A two-helix minibinder against the YvlB N-terminal domain-containing protein

An arginine on a loop marks the edge of the binding site on this target, the YvlB N-terminal domain-containing protein from Oceanobacillus. Beside it, strands and helices present a largely nonpolar surface bordered by charged residues. The binder has 83 residues, and its two helices lie across that surface.

Target sequence: MREDIRKIIESVKQGNLDVDEASQLIEALKTEPKSNNTADYLKKSLRIDIESATREDVHVKIPIKMVKTMLKLGSNLMDKIPASVHYSSEIDMNVVIHAIDNEIEGTIIEVDSNKGDVIVISIK

Starting binder sequence: SSEPEAEELEEAFDRKLTAAIKEAKELAREFEEAEERAEEDEDDEAVLLRQAALLQDLLSEIAAIIRFFKRYRELEREAEEDD

A model of the two together, with the target as the first chain:
Amino acid sequence: MREDIRKIIESVKQGNLDVDEASQLIEALKTEPKSNNTADYLKKSLRIDIESATREDVHVKIPIKMVKTMLKLGSNLMDKIPASVHYSSEIDMNVVIHAIDNEIEGTIIEVDSNKGDVIVISIK
Amino acid sequence: SSEPEAEELEEAFDRKLTAAIKEAKELAREFEEAEERAEEDEDDEAVLLRQAALLQDLLSEIAAIIRFFKRYRELEREAEEDD
């Protein structure tokens, strides 16, 4: 079993990912399972796109190297602040963290409100 | 639930989601401005710390928006099970 898939399954067992989000990661691994090399991956960006028929659109592009730096800082703070509003215990951001850790590219999260709103988180 | 009650719930969800998306857009704008400053002065620690703080706030807001979507989908599943 690939180690990136094993990490995803282990995260589900620990309650850090739900089954639907784990399926999204595994599907991304099938389509574009890994960047060809780590240096190219660090040049990519985390893209967050919110599109809505009735609300504002949001488009954000964040360099992967910066996301990894921020996750290191956040992880250190999480160890010192066990009971704040931290979404690391929510499975949403854990999916992004696991995708970056496994150097997955392409669509990582796609969630539909069923009311005309879509959020897509991807790495390109 | 009755049709009027379901409509009020959806309007409350819409208002909260609209506010969250607006906040995310403002944070994204501030982050882009901070990123431009960081390109001009890559060694300025104050600039980098501001960029990091904005990114943390932005990612937290995005996680909240995703949580709203998931909670709404869970409520839909519960309604289907009651049928």

All structures and binding effects here are computed estimates, and none has been tested by experiment. Mutations always refer to the binder, and each mutant is made from and compared with the best design so far.

1. Carrying D14E+L59R+F69Q, the binder is predicted to bind far worse than the starting design. No reliable pose emerges, so only the old contacts offer clues. Binder Asp14 forms a salt bridge with target Arg55, Leu59 lies near several nonpolar target side chains, and Phe69 covers target Val111, Ile119 and their neighbors. Putting polar groups at the last two positions probably costs more than lengthening the acid.

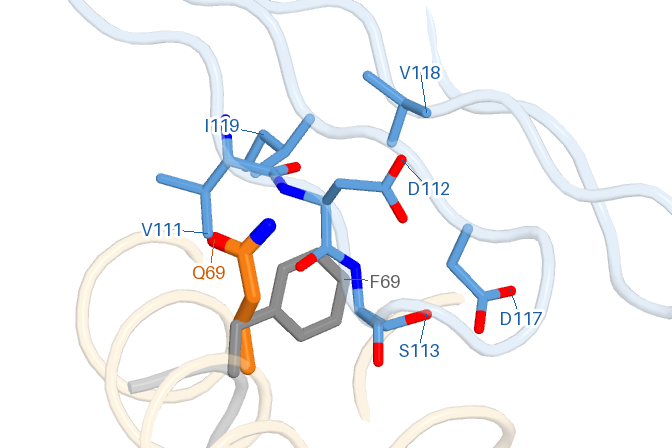
F69Q laid onto the earlier pose near target Val111, Ser113 and Ile119, with the old side chain gray, the new one orange and target residues blue. Throughout, dashed lines are the polar contacts of just the one model drawn; only those that persist from model to model count as bonds in the text.

2. E3Y+L17I vs. the starting design: stronger predicted binding. Binder position 3 has no lasting target contact either way, and Ile17 rests against target Arg55 as the leucine did. Elsewhere, binder Ile66 gains target Ile109 and Lys70 gains target Val111, while Arg77 loses its salt bridge to target Asp20. Slightly different seating may explain the gain, but neither mutation can be credited alone. Both are carried forward.

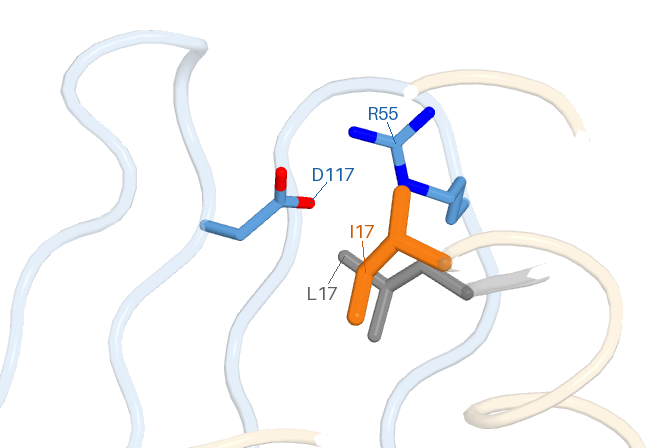
L17I beside target Arg55 and Asp117.

3. P4E+D43G is expected to weaken binding. Neither position, one early in the first helix and one in the connecting loop, touches the target steadily before or after. The only change is a new contact between binder Leu49 and target Leu77, so the interface does not explain the loss.

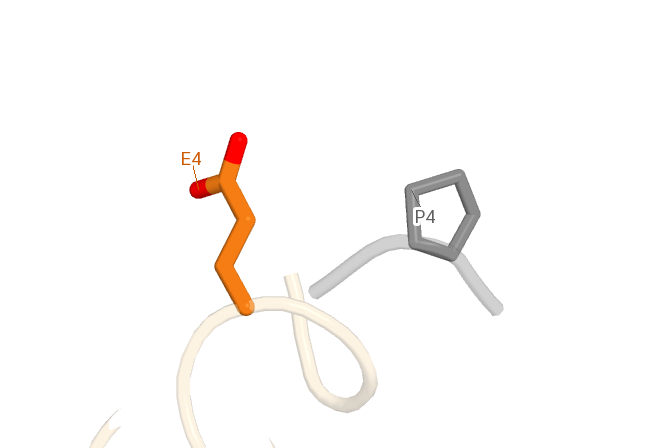
P4E, with the old binder laid onto the new pose and no target residue close enough to draw.

4. E39Q+R73E seems to diminish predicted affinity. Binder position 39 stays clear of the target. Binder Arg73 lies against target Asp112, whereas the glutamate hardly reaches it, plausibly because the two acids repel. Nearby, the binder also loses contacts with target Ile109, Val111 and Val118, suggesting that this end of the second helix sits less snugly.

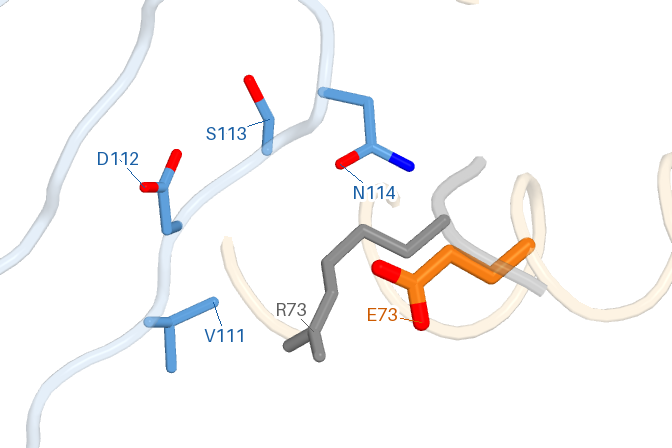
R73E near target Val111, Asp112, Ser113 and Asn114.

5. The Q56M+A63G+F69I variant is predicted to leave this binder better able to bind the target. Binder Met56 brushes target Gly74, Met78 and Met93, a setting that suits a nonpolar side chain, while Gly63 makes little contact. Ile69 covers less than the phenylalanine but keeps target Val111, Ser113 and Ile119, so an aromatic ring appears unnecessary.

Binder Ile65 also gains target Ile119, and Arg73 hydrogen-bonds to the backbone of target Asp112, although Lys70 loses target Asp92 and Val111. The individual contributions cannot be separated, and all three mutations join the best design so far.

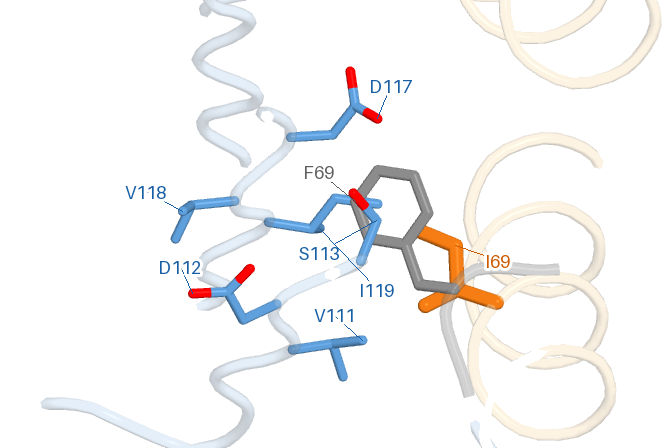
F69I among target Val111, Ser113, Val118 and Ile119.

6. With T18M+A28M+D57H+I66R, the binder is modeled as binding worse than the best design so far. Binder Met18 cannot make the threonine's hydrogen bond to target Arg55. Arg66 trades packing on target Ile109 and Ile119 for contact with Val111 and a salt bridge to Asp92. Binder Met28 reaches target Val60, and His57 makes no steady contact. The pose shifts, pulling binder Leu58 and Ile62 off the target's strands, and the new contacts apparently fail to compensate.

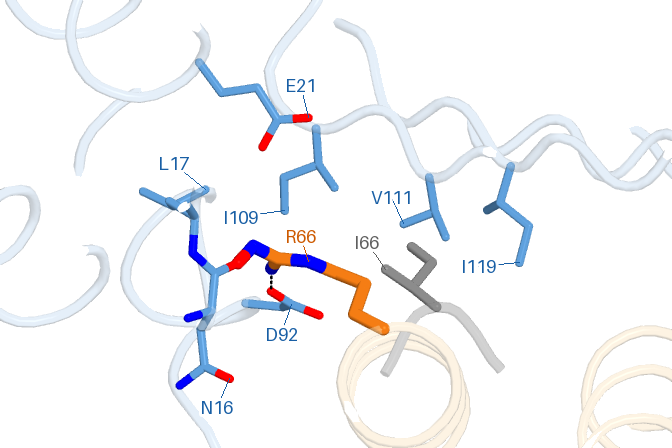
I66R near target Asp92, Ile109, Val111 and Ile119.

7. E32N+S60P+R73E vs. the best design so far: weaker in the model. Binder Asn32 only grazes target His59 and Val60. Pro60 loses the serine's faint contact with target residues 86 to 88, and a proline probably strains the middle of the helix. Glu73 hydrogen-bonds to the backbone of target Asn114 instead of Asp112. Binder Glu10 and Phe13 also stop packing against target Lys115.

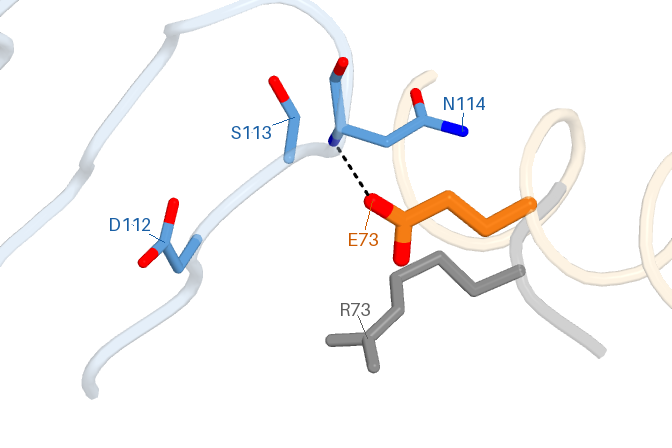
R73E beside target Asp112, Ser113 and Asn114.

8. L55V+G63A is expected to leave binding about as it is. Binder Val55 keeps the leucine's contacts with target Ile62 and Met70 and adds Met66, while the restored Ala63 meets target Met93. Both positions seem to accept some variation in nonpolar bulk. With no clear gain, neither mutation is kept.

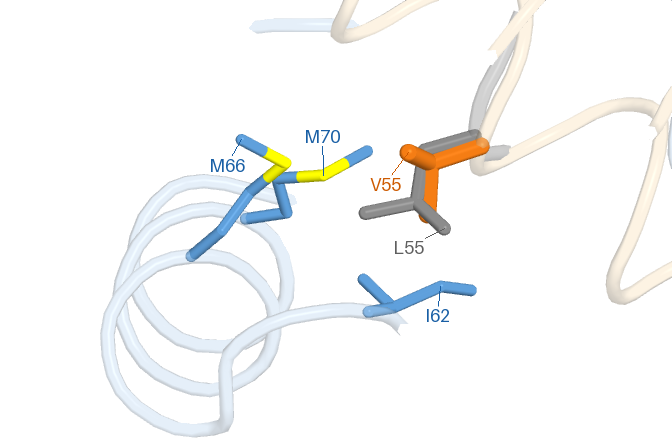
L55V against target Ile62, Met66 and Met70.

9. F31A+A52N+E61L appears to cut predicted affinity sharply. Binder Phe31 covers target Ile62 and Met66, and alanine is too short to replace it. Asn52 still meets target Met70, but offers a polar amide to a nonpolar partner. Leu61 adds only a faint touch on target Ile48. The pose shifts, and binder Leu58 leaves target Val60. Poorer packing around these methionines is a likely cause.

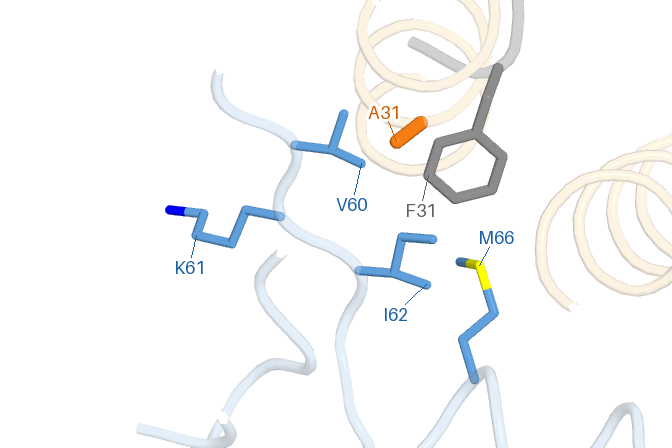
F31A near target Val60, Ile62 and Met66.

10. The F31Y+I62P+R67H+E76L variant is predicted to leave this binder far less able to bind. The model finds no dependable pose. Binder Ile62 normally sits on target Ile48, and a proline here threatens both that packing and the helix itself, making it the leading suspect. Leu76 also cannot keep the glutamate's salt bridge to target Lys115. The other two mutations alter binder side chains facing target Ile62 and Ser89.

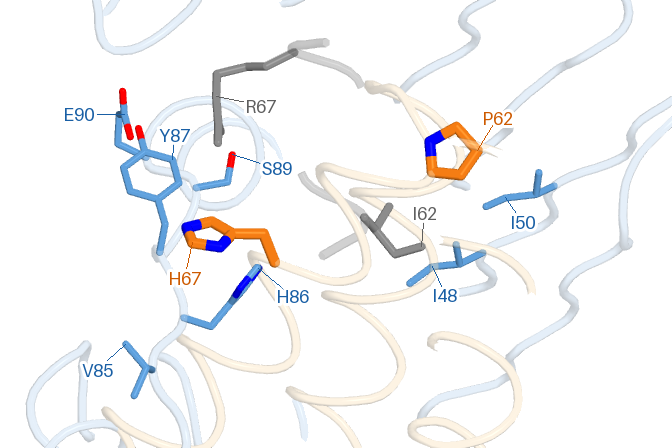
R67H and I62P laid onto the earlier pose near target Ile48, Ile50 and Ser89.

11. Carrying K25R+L59E, the binder is expected to bind worse than the best design so far. Binder Arg25 preserves the salt bridge to target Glu56 but loses the lysine's packing on target Val58. Glu59 scarcely touches target Met93, which the leucine packed against. Together with mutant 1, this suggests that position 59 tolerates neither charge, though neither mutant changes it alone.

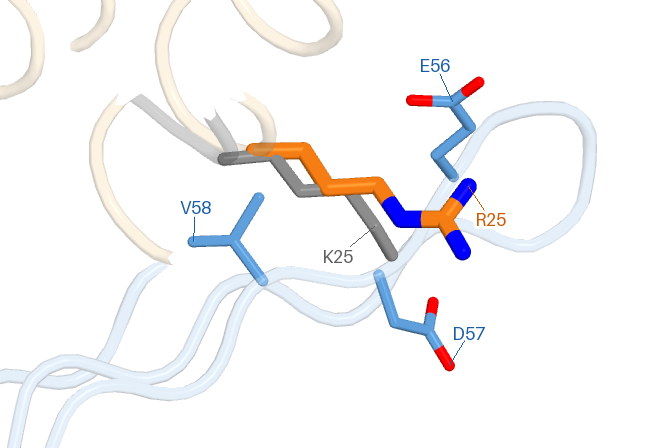
K25R beside target Glu56, Asp57 and Val58.

12. E10R+D57I+L59R+I66K vs. the best design so far: predicted to be much weaker. No trustworthy pose is available. Binder Arg10 puts a positive charge where glutamate paired with target Lys115. Arg59 and Lys66 replace nonpolar side chains that rested on target Met93, Ile109 and Ile119, so several chemical mismatches probably add up. Binder Asp57 had little contact to lose.

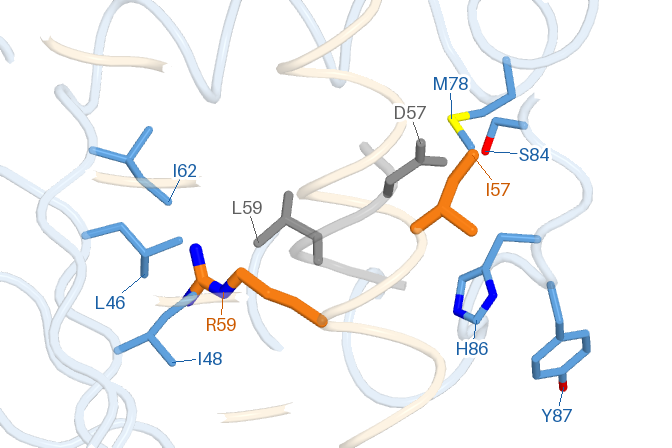
D57I and L59R laid onto the earlier pose near target Leu46, Ile48, Met78 and His86.

13. T18Q+I21L+Q51W is expected to weaken binding greatly. Binder Gln18 still touches target Arg55 but lacks the threonine's hydrogen bond, and Leu21 keeps target Ile50 while losing Glu56. The bulky Trp51 reaches target Met70 as well as Met66. The pose shifts, and the first helix loses packing on target Lys115 and Arg55. Added bulk at one end may unseat the other, although the mutations at 18 and 21 could also be responsible.

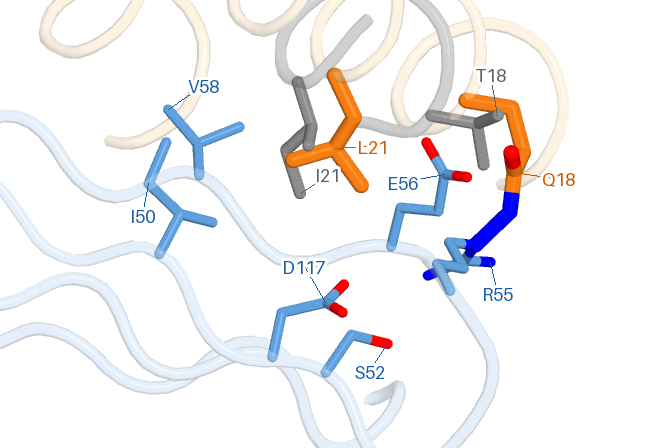
I21L and T18Q near target Ile50, Arg55 and Glu56.

14. F31Y+E35Q+D57R+R73Q seems to leave predicted affinity intact. Binder Tyr31 holds target Ile62, though not Met66, which argues against the tyrosine alone explaining mutant 10. Gln35 makes only light contact, and Arg57 reaches target Val85. Gln73 hydrogen-bonds to the backbone of target Asp112 and Ser113, suggesting that a neutral donor can stand in for arginine. These mutations are not kept.

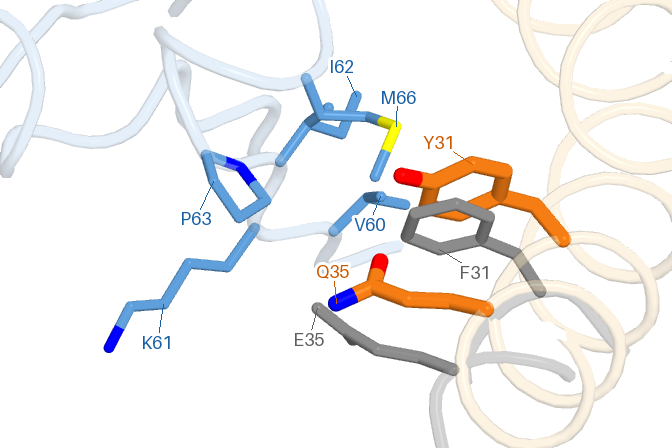
F31Y and E35Q near target Lys61, Ile62, Pro63 and Met66.

15. The E39Q+S60P variant is expected to leave this binder less able to bind the target. Binder Gln39 has no steady contact, Pro60 again gives up the faint touch on target residues 86 to 88, and Glu10 stops packing on target Lys115. These small changes explain little. As in mutant 7, the proline may be distorting the second helix.

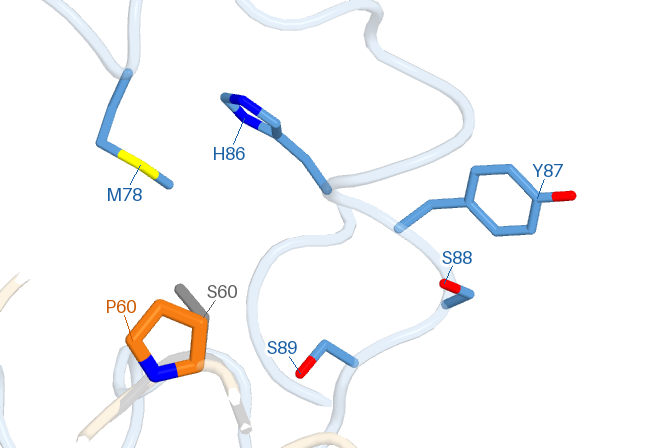
S60P near target His86, Tyr87 and Ser88.

16. With E10K+I21Q+D57E+L58Q, the binder is predicted to bind far worse than the best design so far. There is no credible pose to inspect. Binder Ile21 and Leu58 normally cover target Ile50 and Val60, and glutamines are poor partners for those nonpolar strand residues. Lys10 probably repels target Lys115 as well. The conservative mutation at position 57, which hardly meets the target, is the least likely cause.

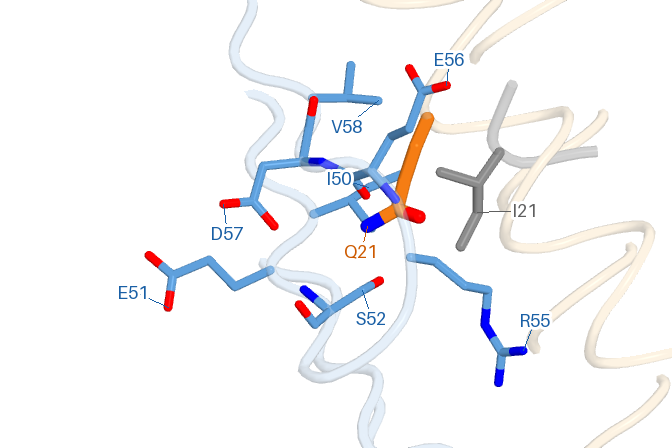
I21Q laid onto the earlier pose near target Ile50, Glu56 and Val58.

17. E32N+E39Q+Q51A+A52L vs. the best design so far: stronger by prediction. Binder Leu52 reaches target Met70, Gly74 and Met93, where alanine met only Met70; the glycine plausibly leaves room for a larger side chain. Ala51 gives up target Met66, which Gln39 now contacts, and Asn32 hydrogen-bonds to the backbone of target His59.

The pose shifts, bringing binder Glu45 and Leu48 onto target Leu73, while binder Leu55 leaves target Met70 and Ile62 leaves target Ile48. E32N and E39Q both appeared in weaker mutants, so the changes at 51 and 52 are the more tempting explanation, but nothing isolates them. All four are carried forward.

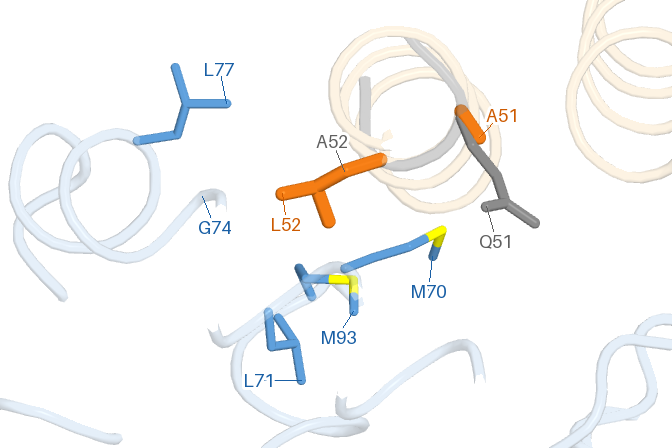
A52L and Q51A near target Met70, Gly74 and Met93, with the old binder laid onto the new pose.

18. F31L+E35A+L48V is expected to leave binding essentially unchanged. Binder Leu31 keeps the phenylalanine's contacts with target Val60 and Ile62. Ala35 retains target Ile62 but loses Met66, which binder Glu42 picks up. Val48 holds target Met70 and Leu73 and adds Thr69. Smaller side chains seem acceptable here while the surface stays covered, but they bring no clear advantage and are not kept.

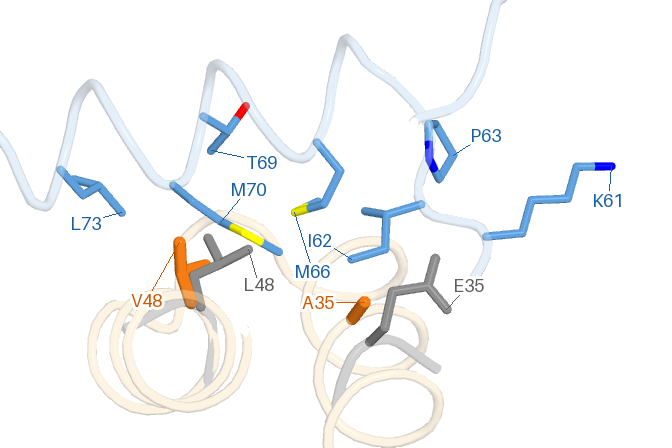
L48V and E35A near target Ile62, Met66, Met70 and Leu73.

The best design overall is mutant 17, which combines E3Y+L17I+E32N+E39Q+Q51A+A52L+Q56M+A63G+F69I. It is predicted to bind far better than the starting design, and its interface is modeled with confidence.

Final binder sequence: SSYPEAEELEEAFDRKITAAIKEAKELAREFNEAEERAQEDEDDEAVLLRALALLMDLLSEIGAIIRFIKRYRELEREAEEDD

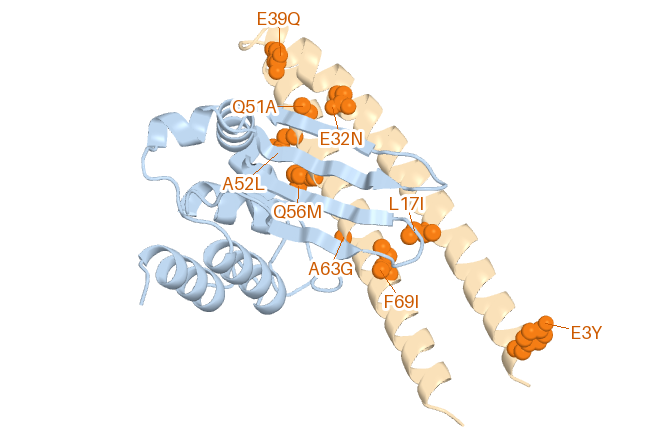
The final complex, with the target pale blue, the binder pale orange and side chains that differ from the start shown as orange spheres.

The predictions favor a continuous nonpolar face on the binder. Leu48, Leu52, Leu55, Met56 and Leu59 cover the target region around Met70, Leu73, Met78 and Met93. Binder Ile21, Leu58, Ile65, Ile66 and Ile69 cover the target's strands at Ile50, Val60, Val111 and Ile119. Binder position 31 appears to need a sizable side chain against target Ile62, with phenylalanine, tyrosine and leucine all tolerated.

At the rim, the models favor binder acids at 10 and 76 for target Lys115, an acid at 14 and threonine at 18 for target Arg55, and lysine at 25 for target Glu56. Binder position 73 suits a hydrogen-bond donor, arginine or glutamine, facing the backbone of target Asp112.

They disfavor charges at binder positions 59 and 66, polar amides at 21, 52, 58 and 69, a positive charge at 10, glutamate at 73, alanine at 31 and prolines within the second helix. Every mutant combines several mutations, so these preferences remain inferences.